# Editing a nanobody against a pentapeptide repeat protein

The nanobody covered a patch of strands and loops near the N-terminus of a pentapeptide repeat-containing protein from Cytophagales. This surface mixed leucines and phenylalanines with a histidine and several charged side chains. All structures and effects on binding described here were computed, not measured.

Target sequence: MKLLHEEELFDKIDFSGKKLAGTEFNACTFKNCNFAESLFAGALFVDCTFETCNLGLVKLDQAKLQTVAFRNSKLLGLNFSRCADFLFAVSFYHCNLDYTAYVGKKLKKTIFDTCSIKEANFAECDLSEAAFLNCDLYQTLFNRTNLTKTDFRTAYNYAIDLELNTAKKTKFSAAGLSGLLVKYDLVIE

Starting nanobody: EVQLVESGGGVVQPGGSLRLSCAASGSTISSYHLYWYRQAAGIERELIATIWITGIELYVDSVKGRFTISRDNSENTMYLQMNSLRAEDTGLYYCAAIRVINGKRREYWGQGTLVTVSS

Modelled complex:
Amino acid sequence: MKLLHEEELFDKIDFSGKKLAGTEFNACTFKNCNFAESLFAGALFVDCTFETCNLGLVKLDQAKLQTVAFRNSKLLGLNFSRCADFLFAVSFYHCNLDYTAYVGKKLKKTIFDTCSIKEANFAECDLSEAAFLNCDLYQTLFNRTNLTKTDFRTAYNYAIDLELNTAKKTKFSAAGLSGLLVKYDLVIE
Amino acid sequence: EVQLVESGGGVVQPGGSLRLSCAASGSTISSYHLYWYRQAAGIERELIATIWITGIELYVDSVKGRFTISRDNSENTMYLQMNSLRAEDTGLYYCAAIRVINGKRREYWGQGTLVTVSS
Repeated sequence: MKLLHEEELFDKIDFSGKKLAGTEFNACTFKNCNFAESLFAGALFVDCTFETCNLGLVKLDQAKLQTVAFRNSKLLGLNFSRCADFLFAVSFYHCNLDYTAYVGKKLKKTIFDTCSIKEANFAECDLSEAAFLNCDLYQTLFNRTNLTKTDFRTAYNYAIDLELNTAKKTKFSAAGLSGLLVKYDLVIE
Repeated sequence: EVQLVESGGGVVQPGGSLRLSCAASGSTISSYHLYWYRQAAGIERELIATIWITGIELYVDSVKGRFTISRDNSENTMYLQMNSLRAEDTGLYYCAAIRVINGKRREYWGQGTLVTVSS
């Protein structure tokens, strides 16, 4: 058995620079914690919540994130493409996700709620049935991405080329449709 | 199963030092994640330091650099060295030992030792 933490609350703990290899967290909550520059390689998080945490510069290589929620947290620049694929599942609420990468990730039904997601990379993702609720998608890349039934109705600042993506029953608001026409350099008044 | 007994609390002046001990019986402390919690009057119990089975030591920001958690496996005892004590460090200090074995969480607590920092 790996070393396991179960149903623990870590409040205001400084994890900065820590190497978490060999550690398993099940149903743990991290509140007000500093994970800056920590190494998640070889760590397993199952049913965990990060609330009001700084995850700046966390190394996600081979990290296992299995049903993990991030709330009110700073995740700027993180490369989720490096996470293990098996059972990968995340959700984000009130987070800074600017400059994050998800290349090739399976994100079906994934929730992004009230997040800043500027200059992120969702190339080659499965985002079918995912939702971007009240999210700022300025300069975020969607290329060769499955957007089937993806909900953009409350998202803004996006520029999506539907010809480069799979877009079946993708949901947009009328007010946001100009984000699908950016490549045509139109004057819309 | 595991019994934990804290000692070393007392009254100390601001800027002073205390060393708390958490002596264990019934099982080896090296088999458990070990924790120090404190509880000031009217406040919820808060985790302040932990030493994991792997030897990783973690602290809250308010005590980092002033408090040091350690363990001595030969004495089956965990310690908290508290330096540069402040009035806000006043409270009841608890030790805990926690591990999940065979899908069952095993959690043991001491009775607490009182630390008073006053001039």

Each round edited the working design, the best nanobody so far. Residues are numbered sequentially along each chain, not by an antibody scheme.

## Round 1: Tyr35Lys

Tyr35, in the binder's CDR1 loop, hydrogen-bonded to target His5 and Glu8. Replacing it with lysine greatly reduced predicted binding. No reliable pose emerged, suggesting that a positive charge near Glu8 could not replace the ring and its hydroxyl.

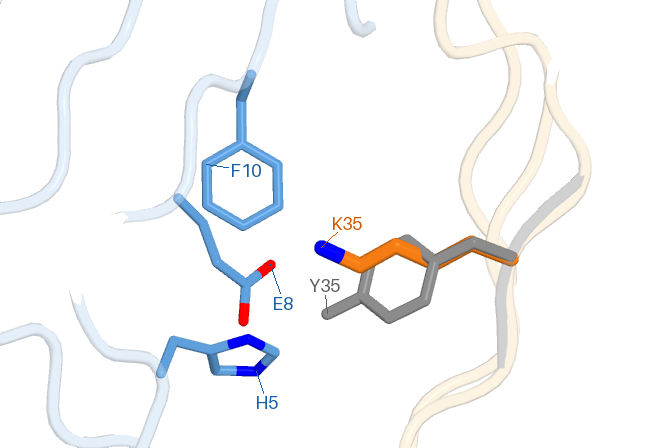
Tyr35Lys overlaid on the earlier pose, with the old side chain gray, the new one orange, and target His5, Glu8 and Phe10 blue. In every panel, a dashed line is a polar contact in that particular model; the text follows the consensus of the predictions, so the two can differ.

## Round 2: Leu58Tyr

Tyrosine replaced CDR2's Leu58, which lay against target Ile13, Phe15 and Lys18. Predicted binding was sharply reduced. The complex could not be modelled confidently, perhaps because the ring was too bulky for this space.

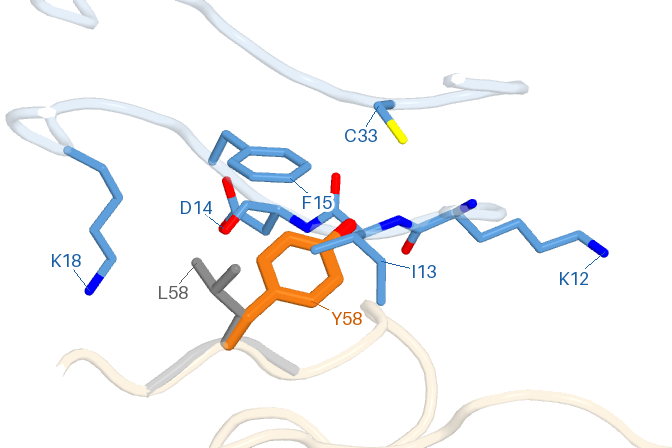
Leu58Tyr on the earlier pose, near target Ile13, Phe15 and Lys18.

## Round 3: Val100Thr

Val100 in CDR3 touched target Leu4 and Glu6. With threonine there, predicted binding was essentially unchanged. Both contacts persisted, probably because the two side chains share a branched shape.

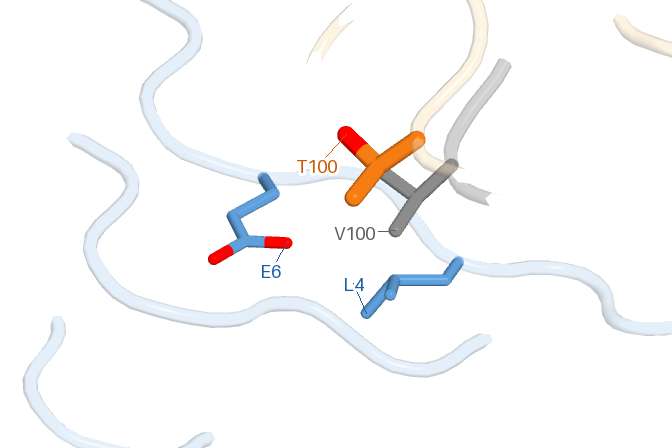
Val100Thr beside target Leu4 and Glu6.

## Round 4: His33Asp

CDR1's His33 rested on target His5 and hydrogen-bonded to it and to the target's Leu4 backbone. Aspartate left predicted binding greatly reduced. There was no dependable pose; a short, charged side chain may have been unable to supply the ring's contacts.

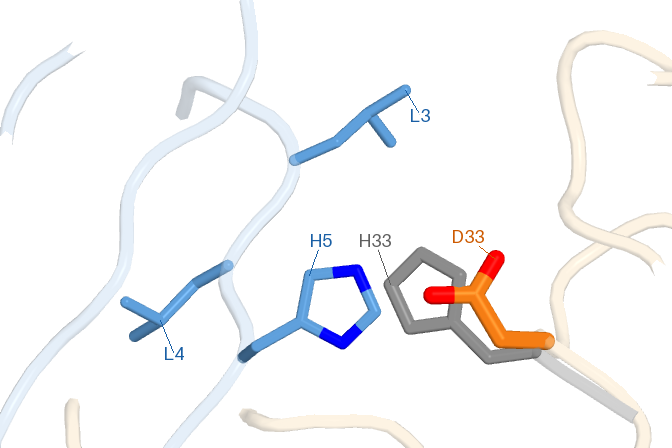
His33Asp on the earlier pose, with target Leu3, Leu4 and His5.

## Round 5: His33Leu

The same histidine, the partner of target Leu4 and His5, became leucine. Predicted binding was again much reduced, and the binder's placement was uncertain. Hydrophobic bulk alone apparently could not stand in for a hydrogen-bonding ring.

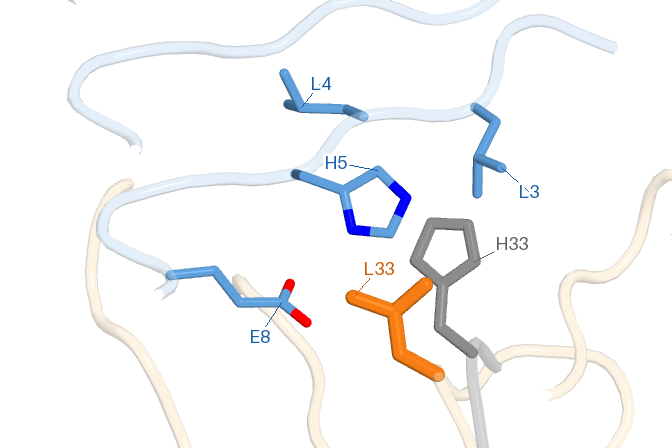
His33Leu with target Leu3, Leu4, His5 and Glu8.

## Round 6: Ile53Leu

Ile53 in CDR2 leaned on target Leu3. Exchanging it for leucine left predicted binding about the same. Leu53 kept that contact and reached target Met1, and binder Trp52 also met Leu3, but binder His33 and Tyr35 lost their hydrogen bonds to target His5. The gains and losses may have cancelled.

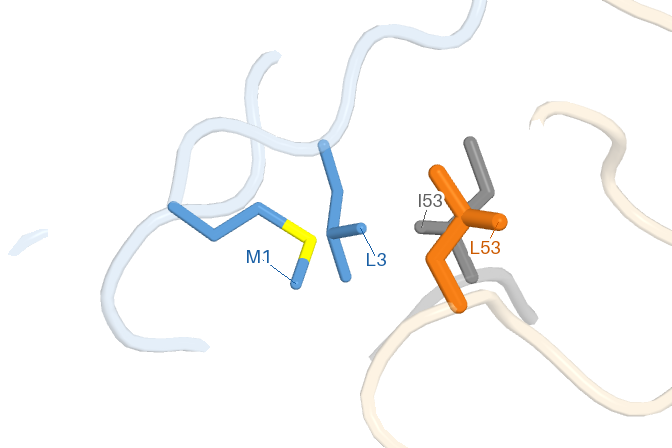
Ile53Leu beside target Met1 and Leu3.

## Round 7: Ile56Leu

Leucine replaced CDR2's Ile56, which only grazed target Lys19. Predicted binding held steady. Leu56 brushed target Lys18 instead, while hydrogen bonds disappeared from binder His33 and Tyr35 to target His5, and from binder Glu57 to Lys18. Those bonds may have contributed little.

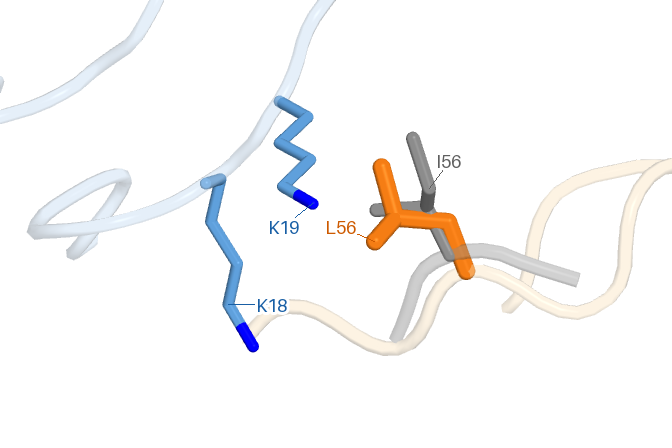
Ile56Leu near target Lys18 and Lys19.

## Round 8: Glu57Gly

Glu57 in CDR2 hydrogen-bonded through its backbone to target Lys18. Glycine reduced predicted binding. Only a faint contact with Lys18 remained, possibly because glycine's flexibility loosened the backbone that had made the bond.

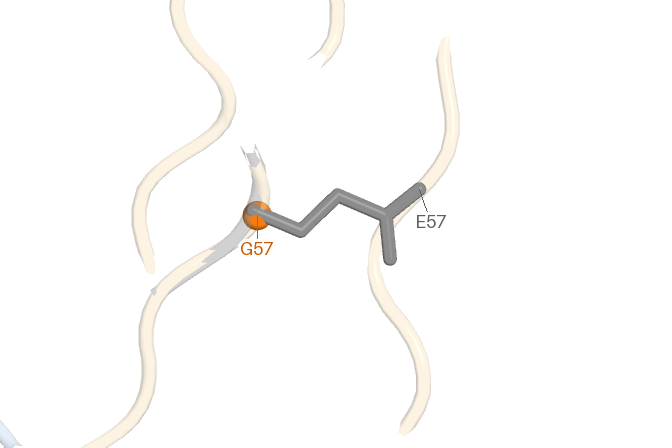
Glu57Gly, with no target residue close enough to be drawn.

## Round 9: Ile56Asp

Binder Ile56, in marginal contact with target Lys19, was changed to aspartate. Predicted binding was greatly reduced, with no trustworthy pose. So slight a contact did not explain the loss; a hydrophobic residue here may have supported the shape of CDR2.

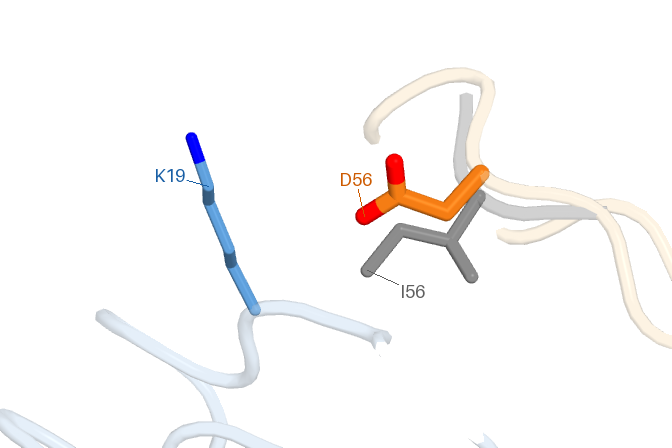
Ile56Asp on the earlier pose, near target Lys19.

## Round 10: Val100Ala

Alanine shortened binder Val100, which sat against target Leu4 and Glu6. Little changed in predicted binding. Ala100 retained only the Leu4 contact, and binder Tyr35 lost its hydrogen bond to target His5, so the packing against Glu6 seemed dispensable.

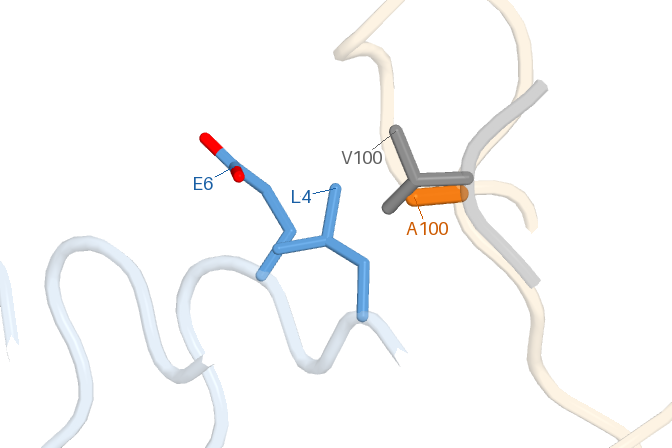
Val100Ala with target Leu4 and Glu6.

## Round 11: Trp52Val

CDR2's Trp52 nestled among target His5, Phe10, Phe15, Thr23 and Phe25. Substituting valine severely reduced predicted binding. No convincing pose was found, probably because valine was too small to cover this largely aromatic patch.

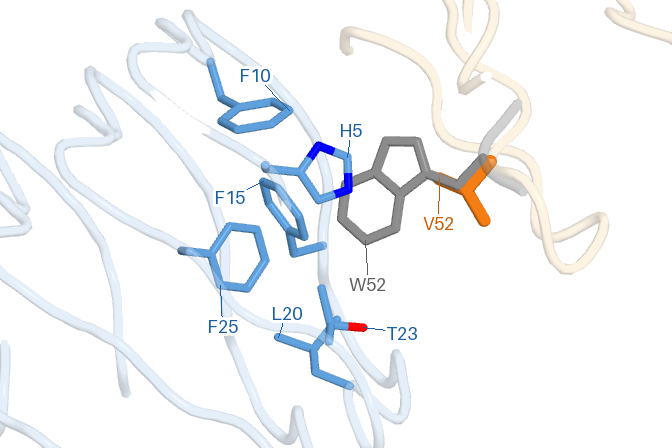
Trp52Val on the earlier pose, facing target His5, Phe10, Phe15 and Phe25.

## Round 12: Thr54Met

Thr54 in CDR2, which touched target Leu3, became methionine. Predicted binding was roughly unchanged. Met54 still met Leu3, while binder His33 lost its hydrogen bond to target His5. The extra length apparently offered no advantage.

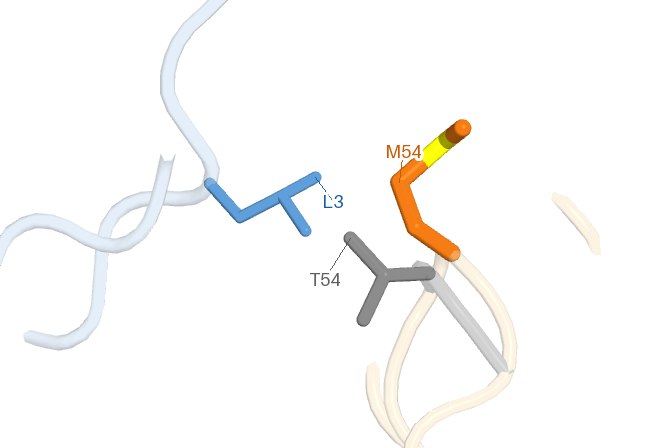
Thr54Met beside target Leu3.

## Round 13: Trp52Leu

Leucine took the place of binder Trp52 against the target's His5, Thr23 and phenylalanine cluster. A large reduction in predicted binding followed, and the pose was unreliable. Although larger than valine, leucine presumably still lacked the broad, flat face this patch suited.

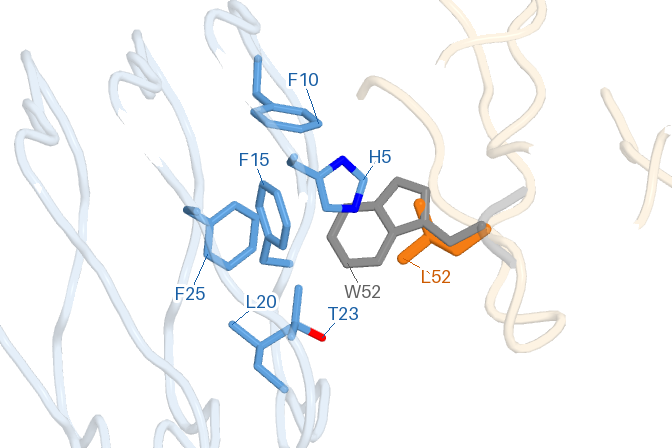
Trp52Leu on the earlier pose, facing target His5, Phe10, Phe15 and Phe25.

## Round 14: Arg105Lys

Arg105 in CDR3 hydrogen-bonded to the backbone of target Glu6. With lysine, predicted binding was improved. Lys105 bonded to the backbones of both target Glu6 and Glu7, although binder His33 lost its hydrogen bond to target His5. The compact amino group may have fitted this stretch of backbone better. Arg105Lys was carried forward, the first change to the working design.

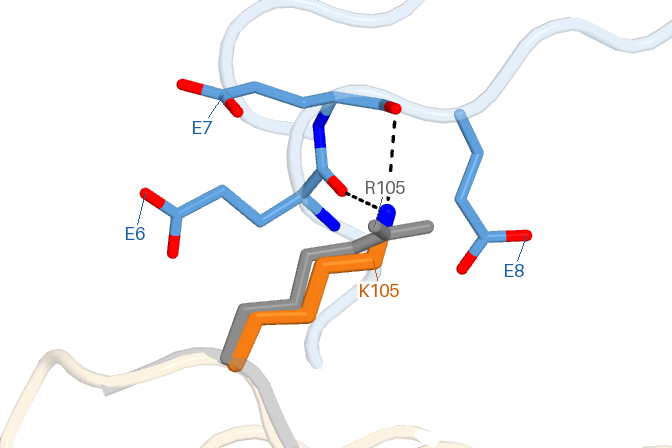
Arg105Lys with target Glu6, Glu7 and Glu8.

## Round 15: Thr54Ser

Serine replaced binder Thr54, removing a methyl group from a residue in contact with target Leu3. This improved predicted binding. Ser54 still touched Leu3, so the contacts did not explain the gain. Thr54Ser joined Arg105Lys in the working design.

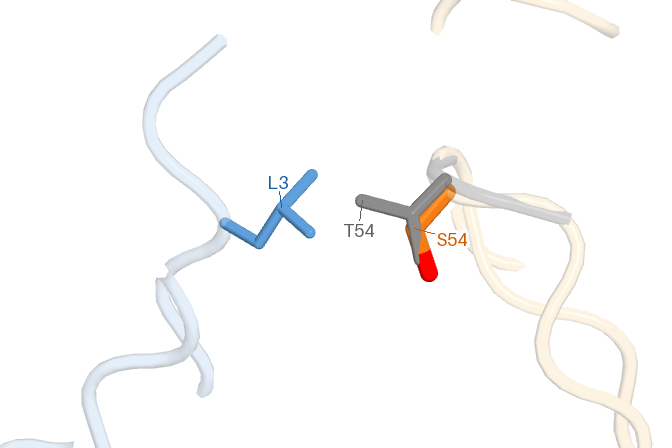
Thr54Ser beside target Leu3.

## Round 16: His33Asp

In the updated working design, His33 lay against target Leu3 and His5 and hydrogen-bonded to the target's Leu4 backbone. When aspartate was tried here again, predicted binding was greatly reduced. Asp33 scarcely reached Leu3 and His5, binder Trp52 lost contact with target Phe15, and binder Ile53 lost Leu3. The histidine therefore seemed to help seat CDR2 as well.

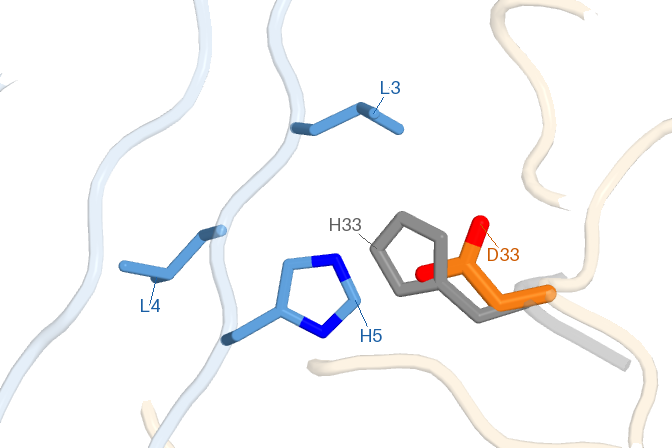
His33Asp with target Leu3, Leu4 and His5.

## Round 17: Leu58Val

Binder Leu58, set among target Ile13, Phe15 and Lys18, was shortened to valine. Predicted binding was reduced. Val58 kept the same partners and binder Leu47 gained a contact with target Phe10, so the contacts gave no clear cause. Valine may have filled the space less snugly.

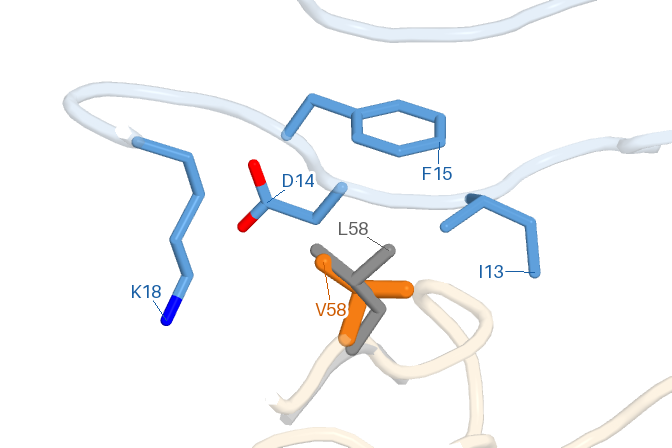
Leu58Val with target Ile13, Asp14, Phe15 and Lys18.

## Round 18: Trp52Pro

Binder Trp52, now touching target His5, Phe10, Phe15 and Phe25, became proline. Predicted binding was drastically reduced, and the binder could not be placed with confidence. Loss of the large aromatic ring was the likely cause, and proline may also have distorted the loop.

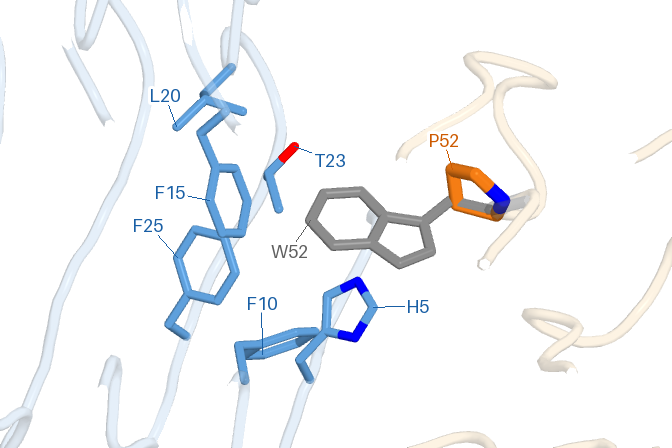
Trp52Pro on the earlier pose, facing target His5, Phe10, Phe15 and Phe25.

## The final design

The best design overall carried Thr54Ser and Arg105Lys. Its predicted binding was greatly improved over the start, and its interface was modelled with confidence.

Final nanobody: EVQLVESGGGVVQPGGSLRLSCAASGSTISSYHLYWYRQAAGIERELIATIWISGIELYVDSVKGRFTISRDNSENTMYLQMNSLRAEDTGLYYCAAIRVINGKKREYWGQGTLVTVSS

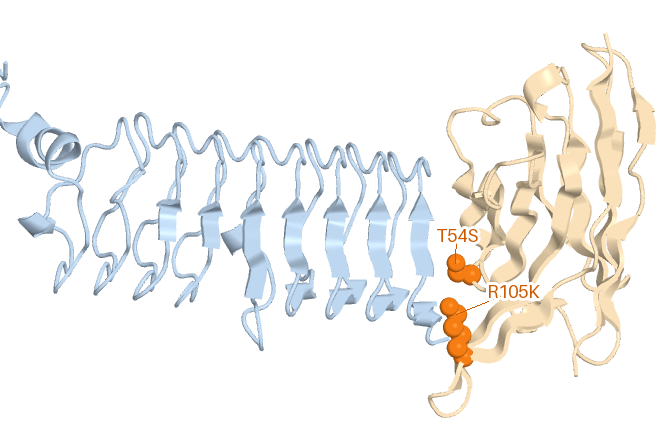
The final complex, with the target pale blue, the binder pale orange, and binder Ser54 and Lys105 as orange spheres.

## What this target wants from a binder

The predictions favored an interface built on binder Trp52 against the target's aromatic patch and binder Leu58 against target Ile13, Phe15 and Lys18. They also favored two hydrogen-bonding rings in CDR1: His33, facing target Leu3 to His5, and Tyr35, facing target His5 and Glu8. Binder Leu47, Tyr59, Val60, Asp61 and Lys64 contacted target Lys12 to Asp14, including a salt bridge from Lys64 to Asp14, but their importance went untested.

Around this core, the predictions preferred lysine at binder position 105, reaching the target's backbone, and a small serine at 54. Leucine at 53 or 56, methionine at 54, and threonine or alanine at 100 were tolerated without benefit.

The binder edits to avoid, by these predictions, were smaller nonaromatic residues at 52, aspartate or leucine at 33, lysine at 35, tyrosine or valine at 58, glycine at 57 and aspartate at 56.